Researcher: The site on this DUF771 domain-containing protein from Bombilactobacillus mixes exposed aromatic rings with lysines and acidic side chains. A binder has to cover the rings while putting its own charges beside suitable partners.

The target sequence is: MIAIEEIDDVVQAIDLTGQKLVISPDKIIIDKQEYKDLRQKVDNQPVFWKFNDAQQYMGVGANDFKTILYDPKIKKELDIEHGGCVRYWSKGSQYYFLRDEFKKYVDKNKERLMAILCH

The starting minibinder is: SPPPPLSLSEIKAILRAVVRALVNEGYTSEEVFDIGMLTLLYLKKAYGVKDDPDAGIDFEDENAKPEVVYDIVEEEMAAYRKREGLN

Modeller: Every structure and every effect on binding here is a computed judgement of the interface, with nothing measured. At the start, the binder's second helix lays F33, D34, M37 and L38 against target Y70, while binder E30 and D34 form salt bridges with target K75. Binder F33 and the third helix cover target W89. Each variant is compared with the reference, the best design so far.

Researcher: Does the binder attach better with F to M at position 33, N to T at position 63 and E to V at position 67?

Modeller: No, it is predicted to attach far less well. All three original residues touch target W89, and binder F33 also meets target Y70. The variant has no reliable placement. Disturbing the cover around W89 may be responsible, but no one swap can be blamed.

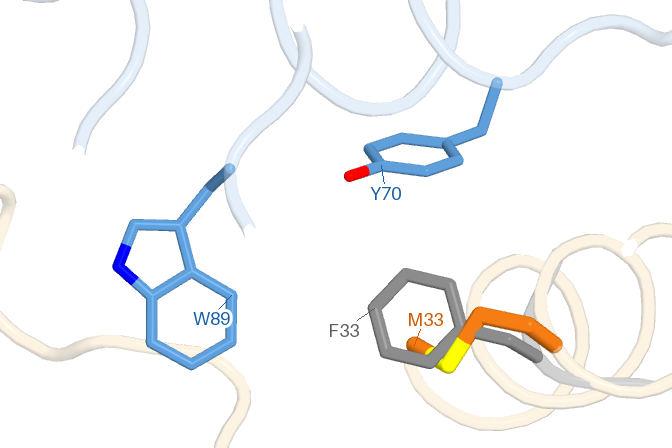
F to M at position 33 beside target Y70 and W89, with the old side chain gray, the new one orange and target residues blue. Only one of the repeated predictions is pictured each time, with dashes for its possible hydrogen bonds; some don't hold up in repeat predictions, and the text doesn't count them.

Researcher: How would you classify binding with E to M at position 30, K to I at position 65 and E to Y at position 67?

Modeller: Sharply decreased, in the prediction. Binder E30 pairs with target K75 and hydrogen bonds to H82, binder K65 hydrogen bonds to target N63, and binder E67 rests on target W89. The replacements are all uncharged and greasier, and the complex becomes uncertain. Their separate effects are unknown.

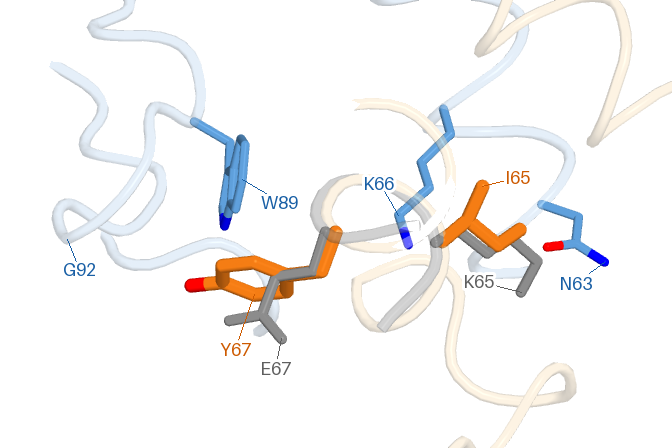
E to Y at position 67 and K to I at position 65, superimposed near target N63, K66 and W89.

Researcher: Is E to K at position 30 better, worse or the same?

Modeller: Predicted to be much worse, with no dependable binding arrangement. Binder E30 lies near target D79, which might suit a lysine, but its salt bridge is with target K75. Reversing the charge probably turns that attraction into repulsion.

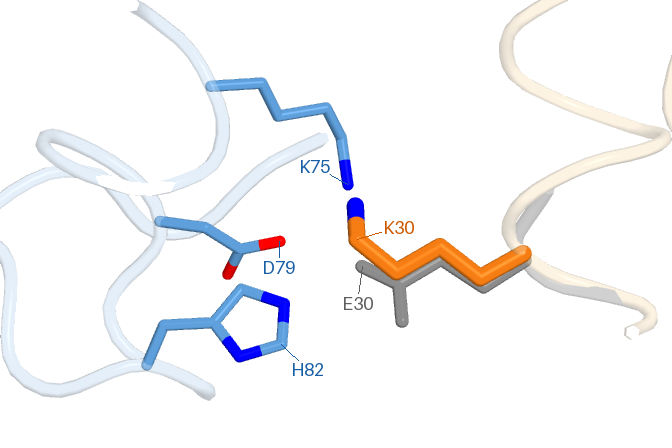
E to K at position 30, superimposed near target K75, D79 and H82.

Researcher: D to V at position 34: good idea or bad for binding?

Modeller: Bad, as modelled binding drops steeply. Binder D34 lies against target Y70 and bridges to target K75. Valine cannot pair with a charge, and the variant finds no clear position, suggesting that K75 needs this acid too.

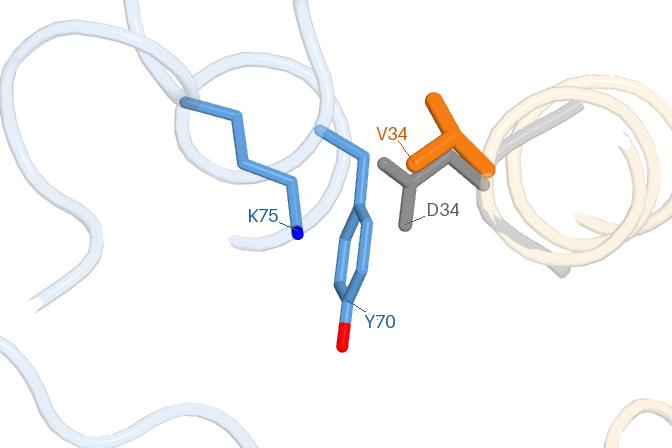
D to V at position 34, superimposed near target Y70 and K75.

Researcher: Briefly, E to A at position 62 and binding?

Modeller: A large predicted improvement, so this becomes the reference. Binder E62, in a loop, touches target F51 and makes a backbone hydrogen bond to target K66. A62 instead makes one to target N63, and binder A64 gains backbone bonds to both N63 and K66. Meanwhile binder E30 loses its bond to target H82 and nears target E81, binder N63 loses its bond to target W89, and binder K44 eases off target N63. A small side chain may let the loop settle better, though this mixed exchange does not fully explain the gain.

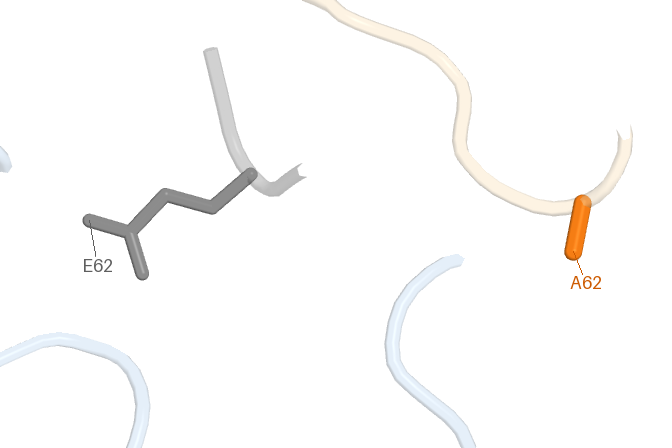
E to A at position 62, with the two binders superimposed and no target residue near enough to draw.

Researcher: Does it bind less well with E to K at position 30, D to A at position 51 and P to D at position 66?

Modeller: Yes, far less well by prediction. Binder K30 pairs with target E81, but the bridge to target K75 is gone. Binder D66 keeps proline's contact with target W89 and adds a salt bridge to target K66 and a hydrogen bond to Y95. Binder position 51 has no lasting contact either way. The charge reversal is the likeliest cause, given its earlier result alone.

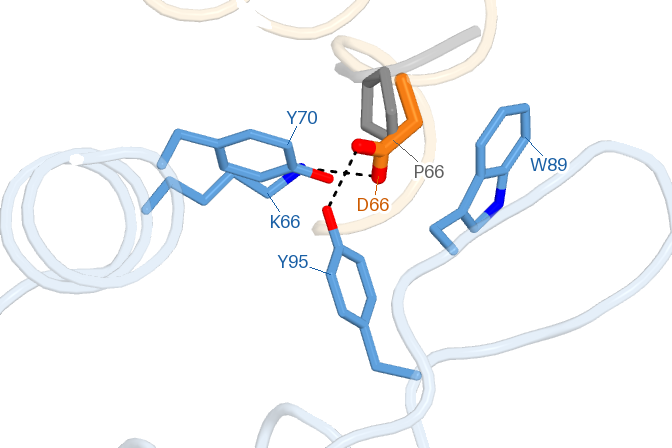
P to D at position 66 among target K66, Y70, W89 and Y95.

Researcher: Does it attach better with V to L at position 68, Y to W at position 70 and M to Q at position 77?

Modeller: No, computed attachment is much poorer. Binder W70 lies against target W89 and K91, just as the tyrosine does. Binder positions 68 and 77 make no regular target contact before or after, and the nearby loop trades some hydrogen bonds. The contacts leave the loss unexplained.

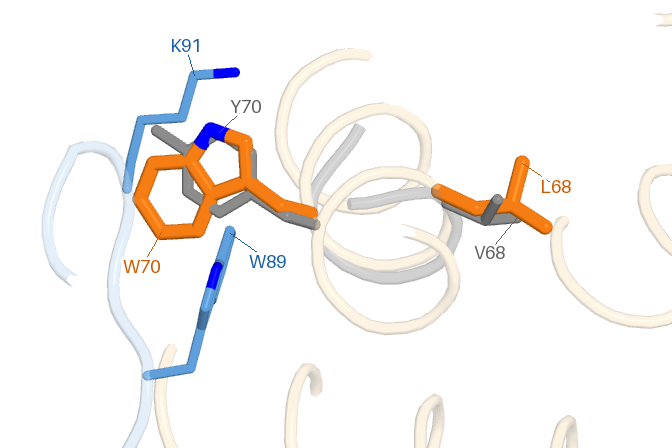
Y to W at position 70 and V to L at position 68, with target W89 and K91.

Researcher: Is binding increased, decreased or unchanged by Y to L at position 27?

Modeller: Essentially unchanged in the model, so the reference stays. Neither side chain at this binder loop position keeps in touch with the target.

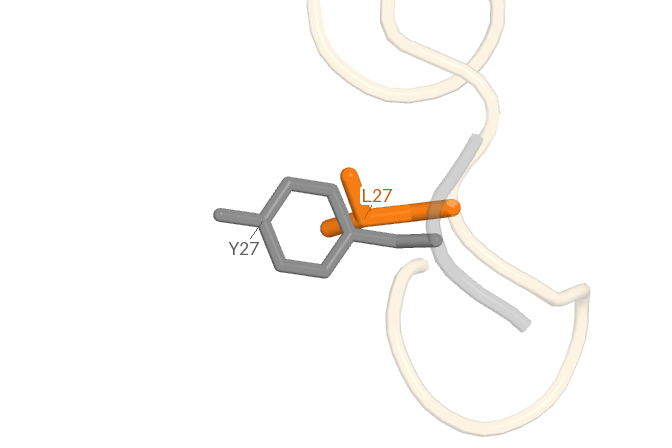
Y to L at position 27, with no target residue near enough to draw.

Researcher: How does F to M at position 33, M to T at position 37 and L to M at position 38 compare with the reference?

Modeller: It is predicted to be far worse, and its placement is unreliable. All three original side chains press on target Y70. Losing a ring and shortening position 37 plausibly spoils that hydrophobic fit, although the swaps cannot be separated.

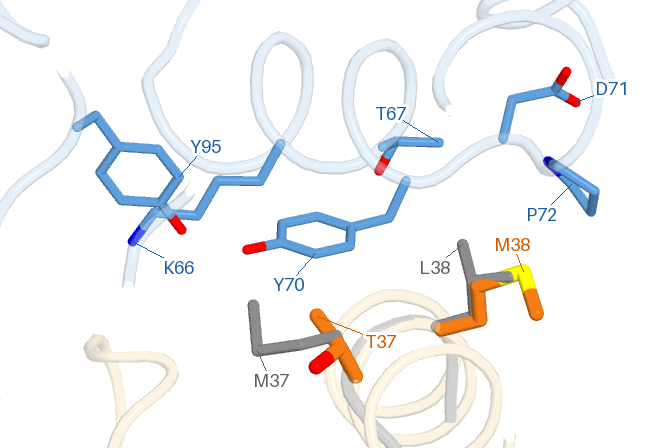
L to M at position 38 and M to T at position 37, superimposed near target K66, T67, Y70 and D71.

Researcher: Is Y to W at position 70, by itself, a good idea?

Modeller: Neither good nor bad: predicted binding holds steady, and the tyrosine stays. Both rings meet target W89 and K91, and a new salt bridge from binder E74 to K91 brings no clear benefit. The earlier loss with this swap therefore probably involves its companions at 68 and 77.

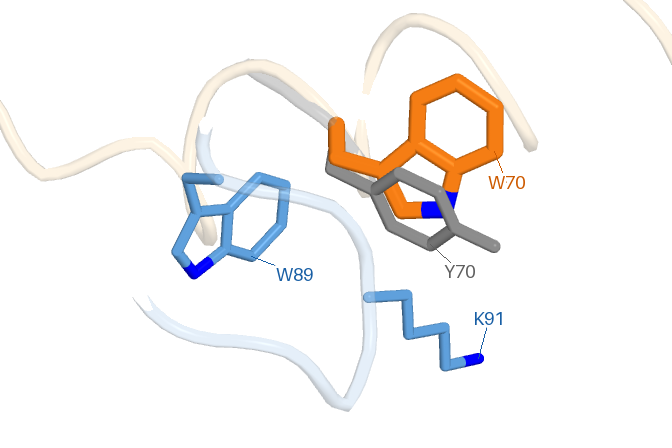
Y to W at position 70 beside target W89 and K91.

Researcher: In short, what does E to K at position 30 do on the reference with A62?

Modeller: It severely impairs predicted binding and leaves the complex poorly defined. Binder E30 now has two acidic neighbours, target D79 and E81, yet its pairing with target K75 still appears to matter more.

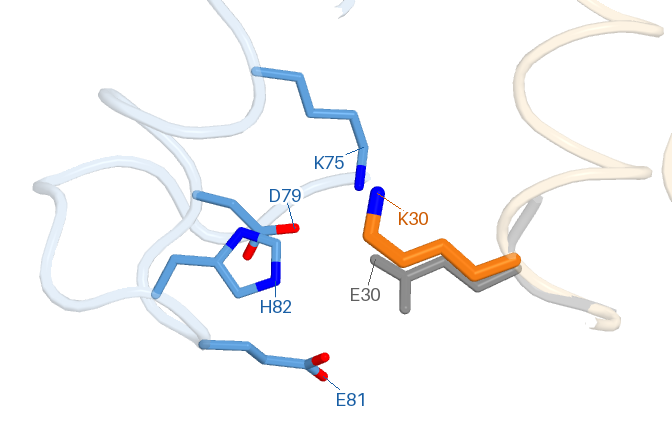
E to K at position 30, superimposed near target K75, D79, E81 and H82.

Researcher: Is binding weaker with L to W at position 38, K to V at position 45 and A to Q at position 62?

Modeller: Yes, it is expected to be much weaker, with no trustworthy docking. Binder L38 sits on target Y70, binder K45 only grazes target L117 and H119, and binder A62 bonds to target N63 through its backbone. Extra bulk at 38 or 62 could crowd the interface, but neither is isolated.

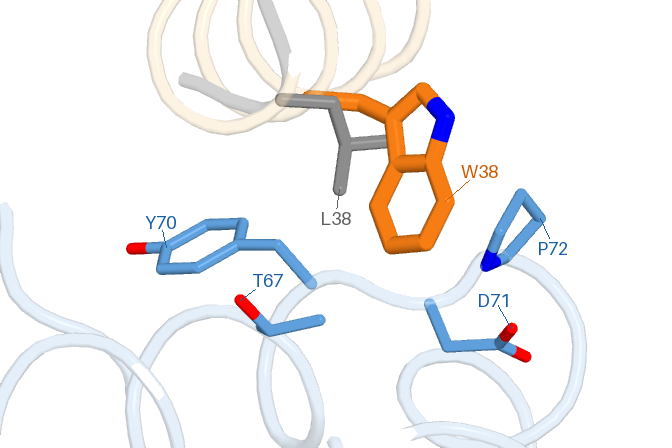
L to W at position 38 near target T67, Y70, D71 and P72.

Researcher: Is attachment better with L to I at position 38, L to F at position 41 and E to P at position 67?

Modeller: No, it is modelled as far poorer, without a settled complex. Binder L38 meets target Y70, binder L41 meets target N63 and K66, and binder E67 meets target W89. Reshaping the leucines could spoil their fit, and proline could strain the third helix.

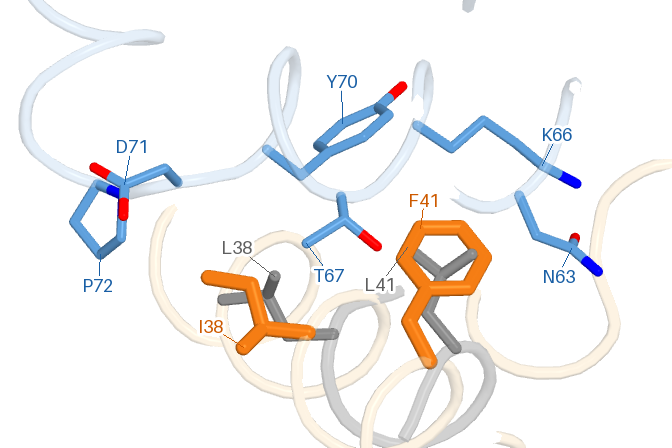
L to F at position 41 and L to I at position 38 near target N63, K66, T67 and Y70.

Researcher: Classify the effect of A to L at position 64, K to R at position 65 and E to N at position 67.

Modeller: Predicted binding is greatly decreased, and the docking is uncertain. Binder A64 bonds through its backbone to target N63 and K66, binder K65 just brushes K66, and binder E67 lies on target W89. Leucine may crowd that close approach, but any of the swaps could contribute.

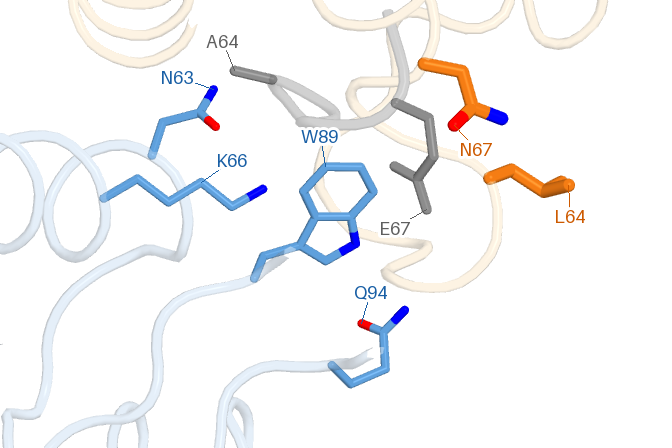
A to L at position 64 and E to N at position 67, superimposed near target N63, K66, W89 and Q94.

Researcher: Better, worse or the same with L to T at position 15, P to D at position 66 and Y to W at position 70?

Modeller: About the same by prediction, so none is kept. Binder D66 again engages target K66 and Y95, binder W70 keeps the tyrosine's partners, and binder position 15 has no persistent contact. Binder A62 regains target F51, while binder A64 loses its backbone bonds, so gains and losses may cancel.

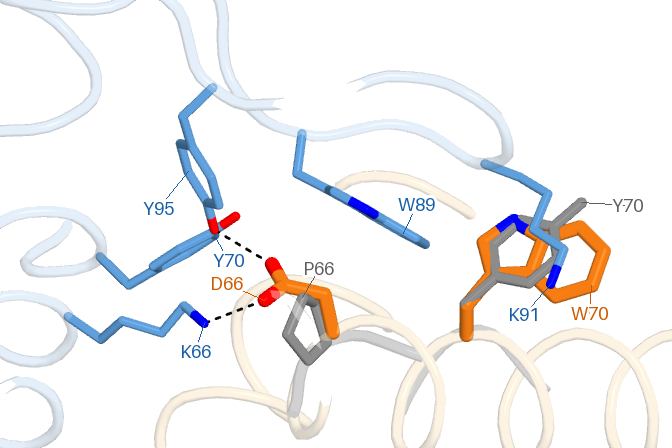
P to D at position 66 and Y to W at position 70 among target K66, Y70, W89, K91 and Y95.

Researcher: Good or bad idea: A to S at position 21, K to V at position 44 and P to D at position 66?

Modeller: Good, as predicted affinity rises, and all three enter the reference. Binder D66 still covers target W89, bridges to target K66, and touches and hydrogen bonds to target Y95. Binder position 21 has no stable contact, and position 44 only skims target N63 with either side chain. Elsewhere, binder K45 gains a salt bridge to target D64, binder L41 a backbone bond to target N63, and binder A62 contact with target F51, while binder A64 loses its backbone bonds. D66 makes the same contacts in variants that do not improve, so the credit belongs to the combination.

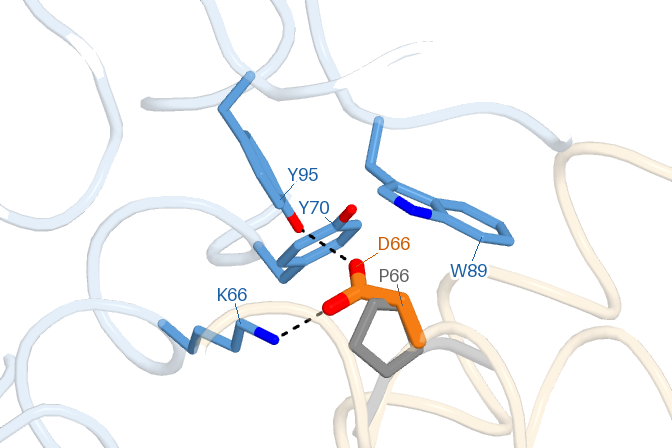
P to D at position 66 with target K66, Y70, W89 and Y95.

Researcher: Briefly, S to E at position 9?

Modeller: No appreciable predicted effect, and the serine stays. Neither residue, in the binder's first helix, holds a contact with the target.

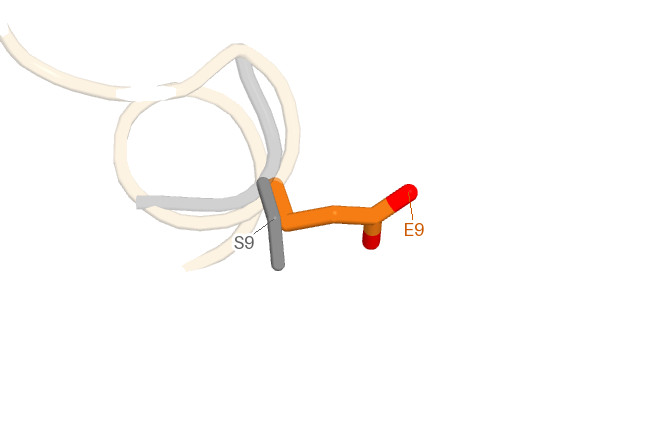
S to E at position 9, with no target residue near enough to draw.

Researcher: Does M to Y at position 37 bind less well than the reference?

Modeller: Yes, much less well in the prediction. Like methionine, binder Y37 touches target Y70, and it adds packing and a hydrogen bond with target K66. However, the bridge from binder K45 to target D64 and the backbone bond from binder L41 to target N63 disappear. The rigid ring may shift the helix at a cost greater than its new contacts repay.

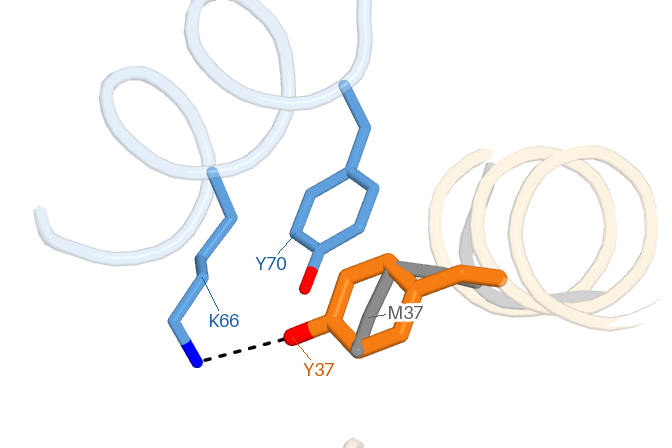
M to Y at position 37 beside target K66 and Y70.

Researcher: Which design is best overall?

Modeller: The one with A to S at position 21, K to V at position 44, E to A at position 62 and P to D at position 66. Its interface is modelled with confidence, and its predicted binding is far better than at the start.

Its sequence is: SPPPPLSLSEIKAILRAVVRSLVNEGYTSEEVFDIGMLTLLYLVKAYGVKDDPDAGIDFEDANAKDEVVYDIVEEEMAAYRKREGLN

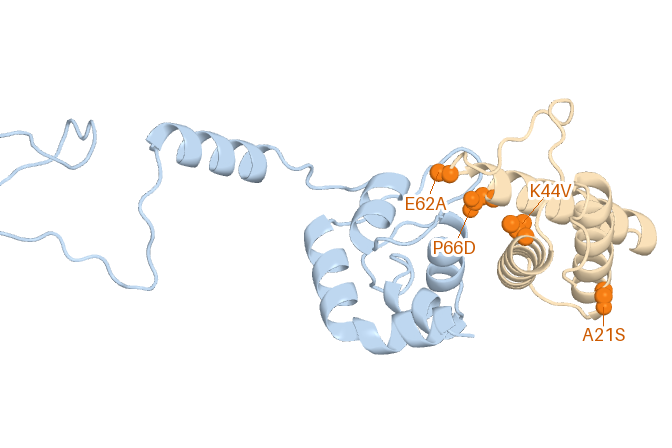
The final complex, with the target pale blue, the binder pale orange and side chains that differ from the start as orange spheres.

Researcher: What does this target want from a binder?

Modeller: The predictions favor acids at binder positions 30 and 34 to meet target K75, and a hydrophobic patch of F33, M37 and L38 over target Y70, with binder L41 alongside. They favor a small residue at binder position 62, and cover for target W89 from binder F33, N63, D66, E67 and an aromatic ring at 70, either tyrosine or tryptophan. Binder D66 and K45 pair with target K66 and D64 respectively, though neither has an isolated benefit.

They argue against lysine at binder position 30, valine at 34 and tyrosine at 37. Every variant altering binder position 33, 38 or 67 also fares badly, though always with other swaps present. Extra contacts alone do not ensure better predicted binding, so the charge pairs and close fit around the target's two rings are worth preserving first.